# Reshaping an antibody against an HTH HARE-type domain

The surface this antibody covers is a mixture of charged and hydrophobic side chains, spread over a helical face, its flanking loops and the N-terminus. It belongs to an HTH HARE-type domain-containing protein from Candidatus Edwardsbacteria.

The target sequence: MEIVRKAPAALNLLWKEGFFKKDKSIAEVETVLHEKGYNFGSATRKALERTKFLMQKGERGNRRFIQKHPYVEIKNEKHK

The starting antibody Fv: VH: QVQLQESGPGLVAPSQSLSITCTVSGFSLTDYNVNWVRQPPGKGLEWLGMIYFNGREGYNSALKSRLSISKDNSKSQVFLKMNSLHTDDTARYYCAREGSVRFGYWGQGTTLTVSS VL: DIVLTQSPASLSASVGETVTITCRASGNVLQSLAWYQQKQGKSPQLLVYYADNLADGVPSRFSGSGSGTQYSLKINSLQPDDFGSYYCQHSRKTPWTFGGGTKLEIK

Predicted starting complex, target first:
Amino acid sequence: MEIVRKAPAALNLLWKEGFFKKDKSIAEVETVLHEKGYNFGSATRKALERTKFLMQKGERGNRRFIQKHPYVEIKNEKHK
Amino acid sequence: QVQLQESGPGLVAPSQSLSITCTVSGFSLTDYNVNWVRQPPGKGLEWLGMIYFNGREGYNSALKSRLSISKDNSKSQVFLKMNSLHTDDTARYYCAREGSVRFGYWGQGTTLTVSS
Amino acid sequence: DIVLTQSPASLSASVGETVTITCRASGNVLQSLAWYQQKQGKSPQLLVYYADNLADGVPSRFSGSGSGTQYSLKINSLQPDDFGSYYCQHSRKTPWTFGGGTKLEIK
Repeated sequence: MEIVRKAPAALNLLWKEGFFKKDKSIAEVETVLHEKGYNFGSATRKALERTKFLMQKGERGNRRFIQKHPYVEIKNEKHK
Repeated sequence: QVQLQESGPGLVAPSQSLSITCTVSGFSLTDYNVNWVRQPPGKGLEWLGMIYFNGREGYNSALKSRLSISKDNSKSQVFLKMNSLHTDDTARYYCAREGSVRFGYWGQGTTLTVSS
Repeated sequence: DIVLTQSPASLSASVGETVTITCRASGNVLQSLAWYQQKQGKSPQLLVYYADNLADGVPSRFSGSGSGTQYSLKINSLQPDDFGSYYCQHSRKTPWTFGGGTKLEIK
């Protein structure tokens, strides 16, 4: 299923697409998600700050986010 | 298996309205966005608009006043309506499924000729 | 609206050659750029999404690159099946405009 339901899953999708190969602001993330049909409100900022595959750059109020490494598919060990 | 198929009237007179239907199978319209693209004979691709999984719509700004996109999720159908047709609306009209890989699945297209 | 300018508009090349097609955007598209191939009489087919990701089944002799406002599609070692038209498209913000196209013909 292509549709994601929560901000962390949406960020994983953007990571898979290569969106974070270059750093992005919160506003740029919100814009690309809006163009895909999503609006997660404040959950987007929270997900960006907590996501393991991203690192933050810059000052408070001007944070940017970039992938730590290229996309790696994460498999659920319990599912497999 | 993902499929999209366009159907429309073929030939329409100027000033009349167009209605083209995109019938989809192999996926739900509540899970994917659908886009409309046209191509005049011998020319390039022109994005017309889209309908999102949640029913929100987007339109080409130059054509917005003449376009309407809607869908019926239960019938797996997306509809393109265009009013006030001109001869330069003559084109092949495509629908395409949008996903993370952009437009990975296209219909075969249907030709509209606008002629008096 | 963001305008995409493709060059060249047409190109003649021989099998085995390497060609590069460019797409320039009037504003930053944040790598939200795709490339499509269209063979005569057929629907477009996705080649590249998000600037440099190959779609499933696309041969590795195709490659995309670029950032900001400058993007390119490179086709190494042209095969007979590669002749046709190529289009870039952005998805930064609606309208999702296409470039004007590049017709690649056999020399």

Numbering runs sequentially along each chain, and antibody residues are labelled VH or VL. All structures and changes in binding here come from computation rather than measurement. Each round modifies the template, meaning the best design so far.

## Round 1: VH Ser100Tyr + VL Leu30His

With VH Ser100Tyr + VL Leu30His in place, the binder is predicted to underperform the template. VH position 100 trades a hydrogen bond to target Glu2 for contacts with Met1 and Leu13 and a backbone hydrogen bond to Glu17. VL His30 loses leucine's contact with target Glu28. Either change could be responsible.

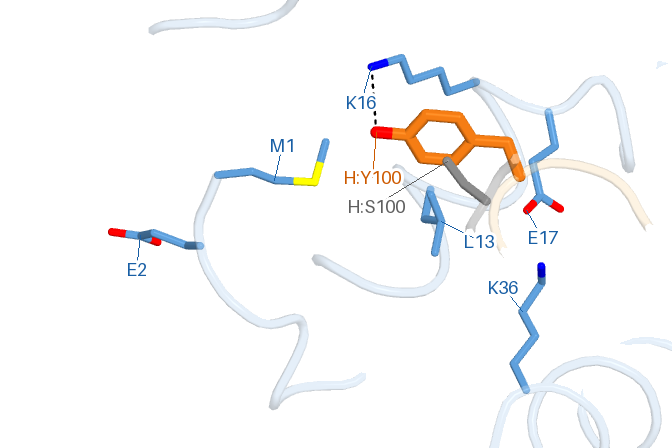
VH Ser100Tyr near target Met1, Glu2, Leu13 and Glu17, with the old side chain gray, the new one orange and target residues blue. Only one of the repeated predictions is pictured each time, with dashes for its possible hydrogen bonds; the text counts only contacts that most of the models share.

## Round 2: VL Leu30Tyr

For the VL Leu30Tyr variant, the modelled interface binds worse. Both side chains rest against target Glu28, so the contacts leave the decline unexplained.

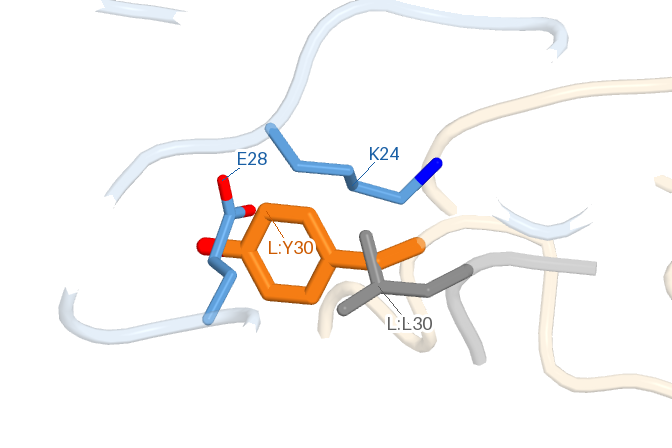
VL Leu30Tyr beside target Lys24 and Glu28.

## Round 3: VH Arg102Lys + VL Leu30Tyr + VL Asp52Glu

Predicted affinity for VH Arg102Lys + VL Leu30Tyr + VL Asp52Glu is essentially unaltered. VL Glu52 gains a salt bridge to target Lys22, VL Tyr30 still meets Glu28, and neither residue at VH 102 makes steady contact. The other two substitutions may offset the tyrosine's cost, but the template stays.

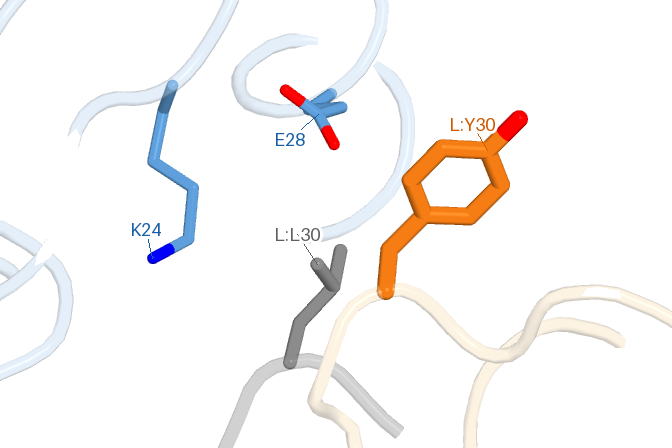
VL Leu30Tyr with target Lys24 and Glu28.

## Round 4: VH Arg102Lys

Once VH Arg102Lys is made, the binder is expected to grip the target more tightly. The arginine in CDR-H3 had no steady partner, whereas the lysine now lies against target Glu35 and forms a salt bridge. That charge pairing plausibly explains the gain, and this variant becomes the template.

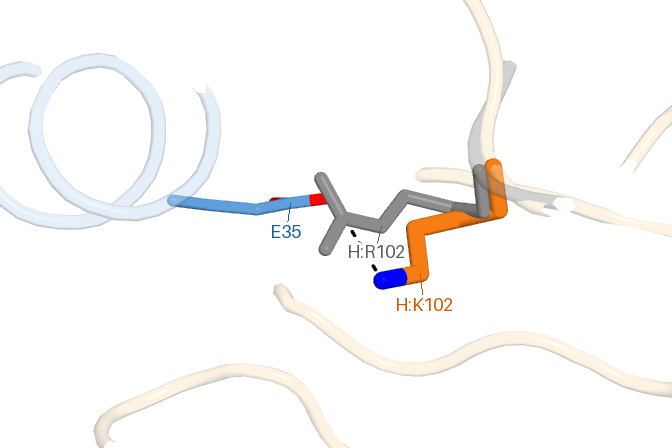
VH Arg102Lys near target Glu35, with the old binder overlaid on the new pose.

## Round 5: VL Leu30Tyr + VL Asp52Glu + VL Trp96Arg

The VL Leu30Tyr + VL Asp52Glu + VL Trp96Arg variant shows much poorer predicted binding. In the new template, VL Leu30 touches target Ala27, Glu28 and Thr31; tyrosine keeps only Glu28. VL Glu52 merely preserves a Lys22 salt bridge that aspartate now makes too. VL Arg96 replaces tryptophan's packing against target Glu35 with a hydrogen bond to its backbone.

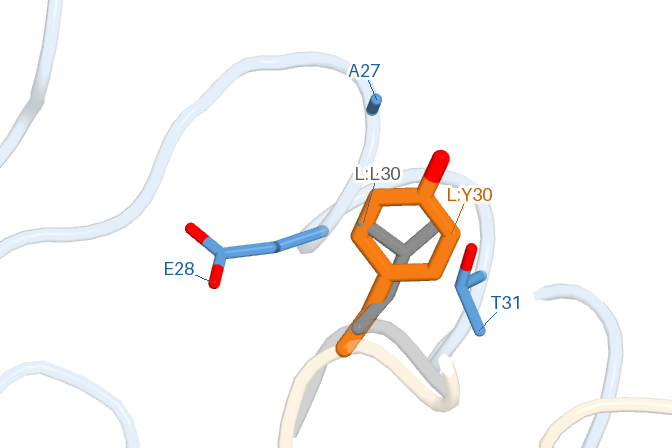
VL Leu30Tyr beside target Ala27, Glu28 and Thr31.

## Round 6: VH Phe53Ile + VH Gly99Leu + VL Asn53Val

Relative to the template, VH Phe53Ile + VH Gly99Leu + VL Asn53Val sharply lowers predicted affinity. No reliable binding arrangement emerges, so blame cannot be assigned. In the template, VH Phe53 covers target Ile3, Gly37 and Tyr38, while VH Gly99 grazes Met1 and Lys36. VL Asn53 hydrogen-bonds to the backbone of target Glu17 and Gly18, which valine's side chain cannot do.

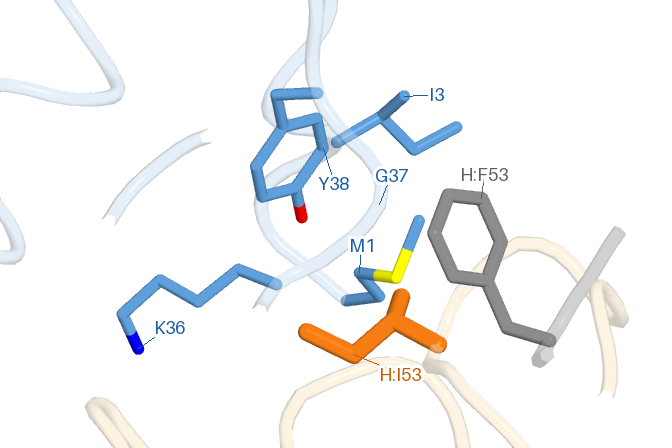
VH Phe53Ile near target Ile3, Gly37 and Tyr38.

## Round 7: VL Leu30Tyr

With VL Leu30Tyr alone on the current template, the modelled binder falls far behind. Contacts with target Ala27 and Thr31 disappear, as does the salt bridge from VH Lys102 to Glu35. The larger ring may disturb the fit well beyond its own loop.

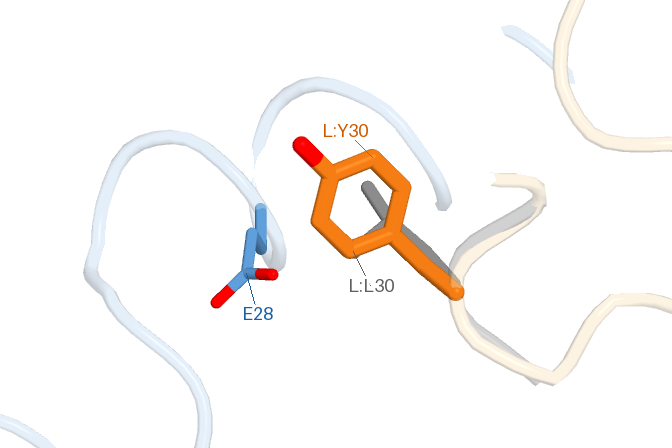
VL Leu30Tyr near target Glu28, with the old binder overlaid on the new pose.

## Round 8: VL Trp96Arg

For VL Trp96Arg, the interface is predicted to bind worse. Arginine looks like a natural partner for target Glu35, but here it bonds to the backbone. Tryptophan's packing and the VH Lys102 salt bridge are both lost, suggesting that the flat ring supports this site better than another charge.

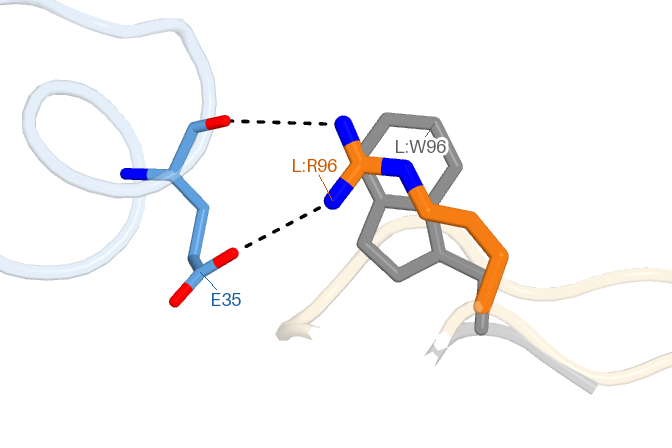
VL Trp96Arg near target Glu35, with the old binder overlaid on the new pose.

## Round 9: VL Leu30Tyr + VL Trp96Arg

Computed affinity for VL Leu30Tyr + VL Trp96Arg is compromised. This time VL Arg96 does form a salt bridge with target Glu35. That apparently cannot make up for the losses, which include tryptophan's packing, leucine's contacts with target Ala27 and Thr31, and VL Ser91's hydrogen bond to Glu35.

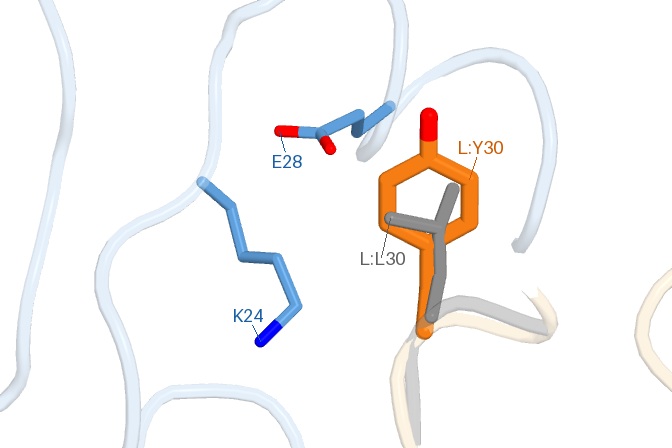
VL Leu30Tyr near target Lys24 and Glu28, with the old binder overlaid on the new pose.

## Round 10: VH Asp31Ser + VL Tyr50Phe + VL Arg92Pro

Once VH Asp31Ser + VL Tyr50Phe + VL Arg92Pro is introduced, the predicted grip is far looser. Lacking a hydroxyl, VL Phe50 touches target Glu17 without hydrogen-bonding to it, and it also leaves Phe19 and Val32. VL Pro92 only brushes target Thr31, where arginine sat firmly. VH position 31 remains peripheral.

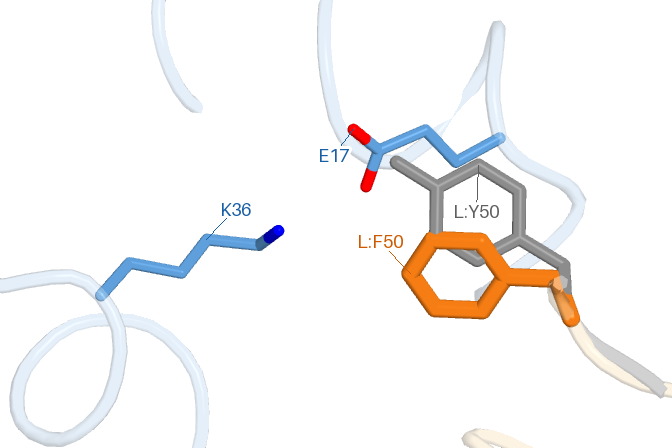
VL Tyr50Phe near target Glu17 and Lys36, with the old binder overlaid on the new pose.

## Round 11: VL Leu30Tyr + VL Lys93Gly

The VL Leu30Tyr + VL Lys93Gly variant shows far poorer binding in the model. VL Gly93 adds a backbone hydrogen bond to target Glu35 where lysine had no steady contact. VL Tyr30 again misses target Ala27 and Thr31, and VH Ser100 loses its bonds to Glu17 and Lys36.

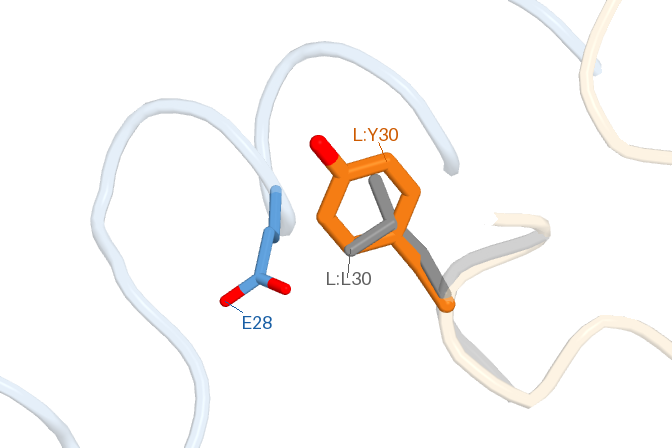
VL Leu30Tyr beside target Glu28, with the old binder overlaid on the new pose.

## Round 12: VL Ser32Tyr

Against the template, VL Ser32Tyr greatly lowers predicted affinity. The serine skims target Thr31, Val32 and Glu35, while tyrosine reaches Phe19 and Val32. However, the binder shifts, and VH Tyr32 and Asn33 lose their hydrogen bonds to the backbone of target Met1 and Lys36. There is probably too little room for the ring.

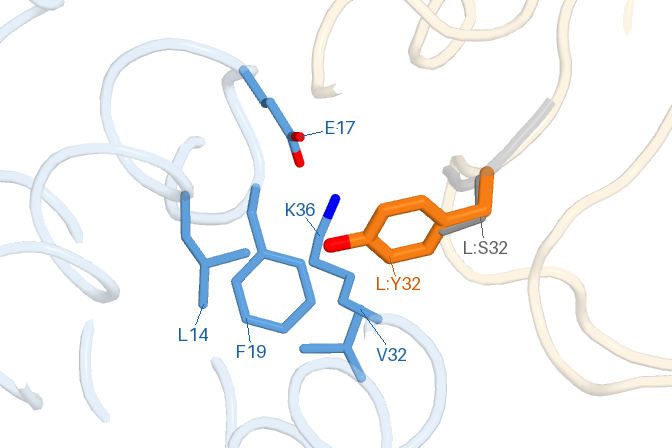
VL Ser32Tyr near target Phe19, Val32 and Lys36, with the old binder overlaid on the new pose.

## Round 13: VH Tyr32Phe + VH Ser100Thr + VL Ser32Gly

With VH Tyr32Phe + VH Ser100Thr + VL Ser32Gly in place, the binder is expected to trail the template. VH Phe32 touches target Glu2 and loses tyrosine's hydrogen bond to the Met1 backbone. VH Thr100 exchanges bonds to target Glu17 and Lys36 for bonds to Glu2, and VL Gly32 makes no steady contact. The VH Lys102 salt bridge also disappears.

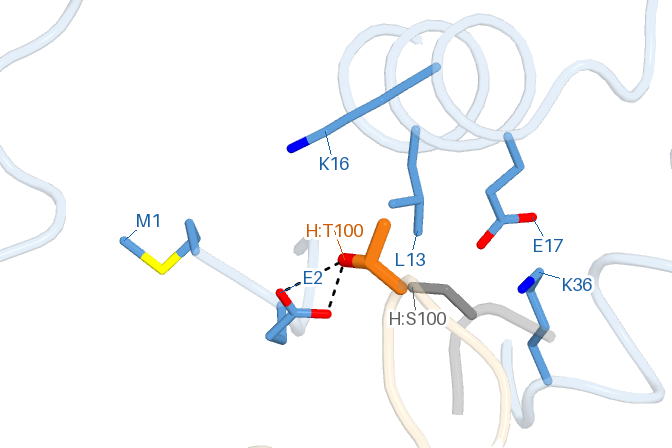
VH Ser100Thr among target Glu2, Leu13, Lys16, Glu17 and Lys36.

## Round 14: VL Tyr50Lys

For VL Tyr50Lys, the modelled interface binds far worse. The tyrosine covered target Phe19 and Val32 and hydrogen-bonded to Glu17; lysine instead meets Glu35 as the binder shifts. A flexible, charged side chain seems a poor cover for that hydrophobic patch.

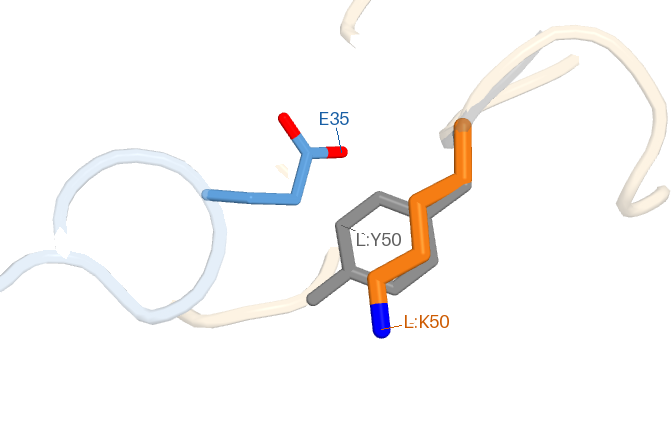
VL Tyr50Lys near target Glu35, with the old binder overlaid on the new pose.

## Round 15: VH Arg56Leu + VL Tyr50Glu

Predicted affinity for VH Arg56Leu + VL Tyr50Glu is severely compromised. The complex has no dependable modelled arrangement. VH Arg56 only grazed target His34 and Gly37, so suspicion falls on VL Glu50, which would bring negative charge near target Glu17 and the hydrophobic patch.

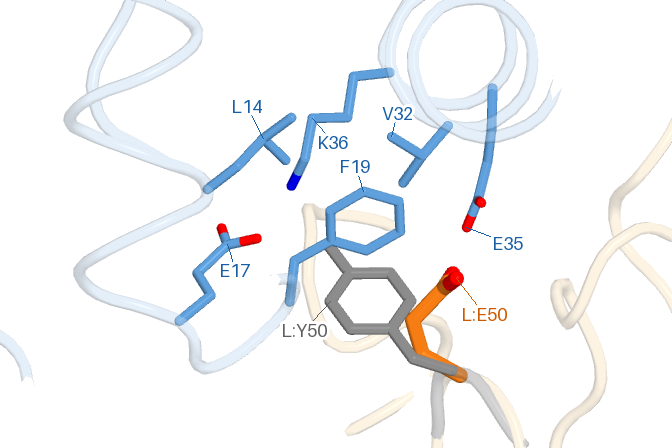
VL Tyr50Glu near target Glu17, Phe19 and Val32, with the variant overlaid on the template's pose.

## Round 16: VL Gln31Asn + VL Asn53Tyr

Once VL Gln31Asn + VL Asn53Tyr is made, the predicted grip tightens. VL Asn31 hydrogen-bonds to target Glu28, which glutamine simply touched. VL Tyr53 gives up bonds to the target Glu17 and Gly18 backbone but lies against Phe19 and Lys22, bonding to their backbones and to Lys24. A ring with a polar tip seems well suited to this loop, though either substitution may drive the gain. Both enter the template.

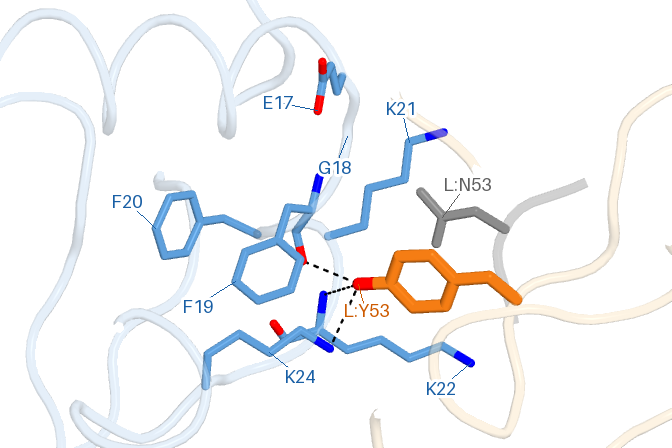
VL Asn53Tyr along the target stretch from Glu17 to Lys24.

## Round 17: VH Tyr52Leu + VH Gly99Thr + VL Ser91Pro

The VH Tyr52Leu + VH Gly99Thr + VL Ser91Pro variant shows much poorer computed binding. Its position on the target is too uncertain to read contacts from. The substitutions remove the VH Tyr52 ring from target Lys36 and Gly37, add bulk at VH 99 near Lys36, and delete the VL Ser91 hydrogen bond to Glu35.

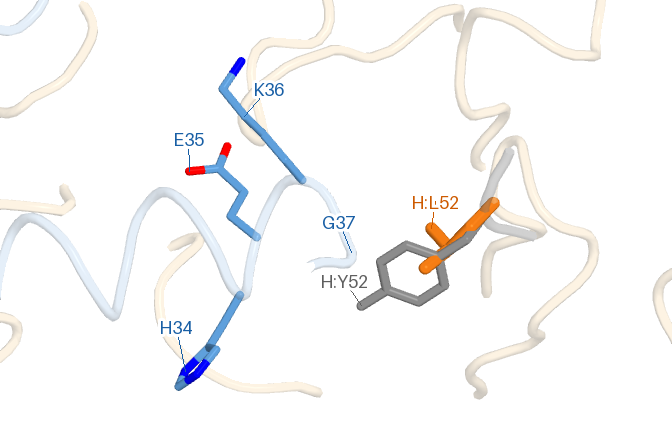
VH Tyr52Leu near target Lys36 and Gly37, with the variant overlaid on the template's pose.

## Round 18: VH Arg56Phe + VL Tyr50Trp + VL Ser91Arg

Taking the template as baseline, VH Arg56Phe + VL Tyr50Trp + VL Ser91Arg raises predicted affinity. VL Trp50 covers target Phe19 and Val32, where this template's tyrosine reached only Phe19. VL Arg91 turns serine's hydrogen bond to target Glu35 into a salt bridge, while VH Lys102 lets go. VH Phe56 makes no steady contact, so the VL changes are the likelier contributors. All three are kept.

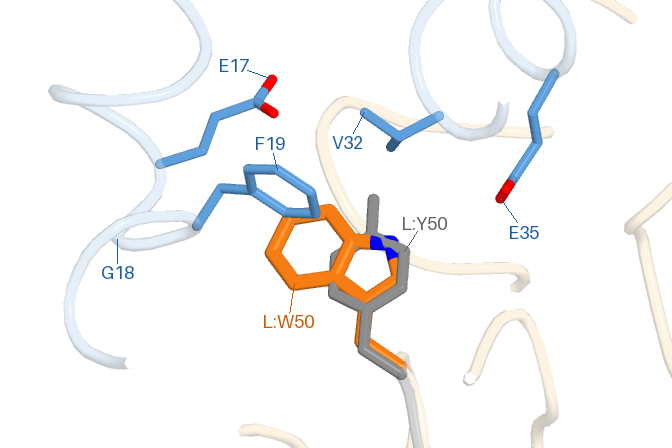
VL Tyr50Trp near target Glu17, Phe19 and Val32.

## What this target wants from a binder

The best design comes from round 18, with a confidently modelled interface and far better predicted binding than the start. It carries VH Arg56Phe + VH Arg102Lys + VL Gln31Asn + VL Tyr50Trp + VL Asn53Tyr + VL Ser91Arg.

The final sequence: VH: QVQLQESGPGLVAPSQSLSITCTVSGFSLTDYNVNWVRQPPGKGLEWLGMIYFNGFEGYNSALKSRLSISKDNSKSQVFLKMNSLHTDDTARYYCAREGSVKFGYWGQGTTLTVSS VL: DIVLTQSPASLSASVGETVTITCRASGNVLNSLAWYQQKQGKSPQLLVYWADYLADGVPSRFSGSGSGTQYSLKINSLQPDDFGSYYCQHRRKTPWTFGGGTKLEIK

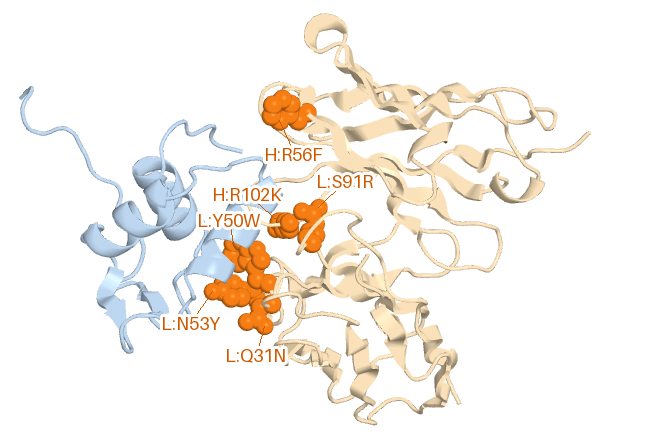
The final complex, with the target pale blue, the binder pale orange and side chains that differ from the start as orange spheres.

The predictions favor a well-placed positive charge at target Glu35, supplied by VH Lys102 or VL Arg91, with VL Trp96 alongside. They favor a large aromatic at VL 50 over target Phe19 and Val32, and tyrosine at VL 53 along the neighboring loop. VL Asn31 and Asp52 provide polar partners for target Glu28 and Lys22. In the final model, VH Tyr32, Tyr52 and Phe53 cover the target's N-terminus and the stretch from Lys36 to Tyr38, where VH Asn33 adds a hydrogen bond.

The predictions disfavor tyrosine at VL 30 or 32, charge at VL 50 and arginine at VL 96. Replacing VH Gly99 or introducing proline into CDR-L3 also looks risky, although those changes appear only in combinations. A new contact seems to help only when the surrounding interface can accommodate it.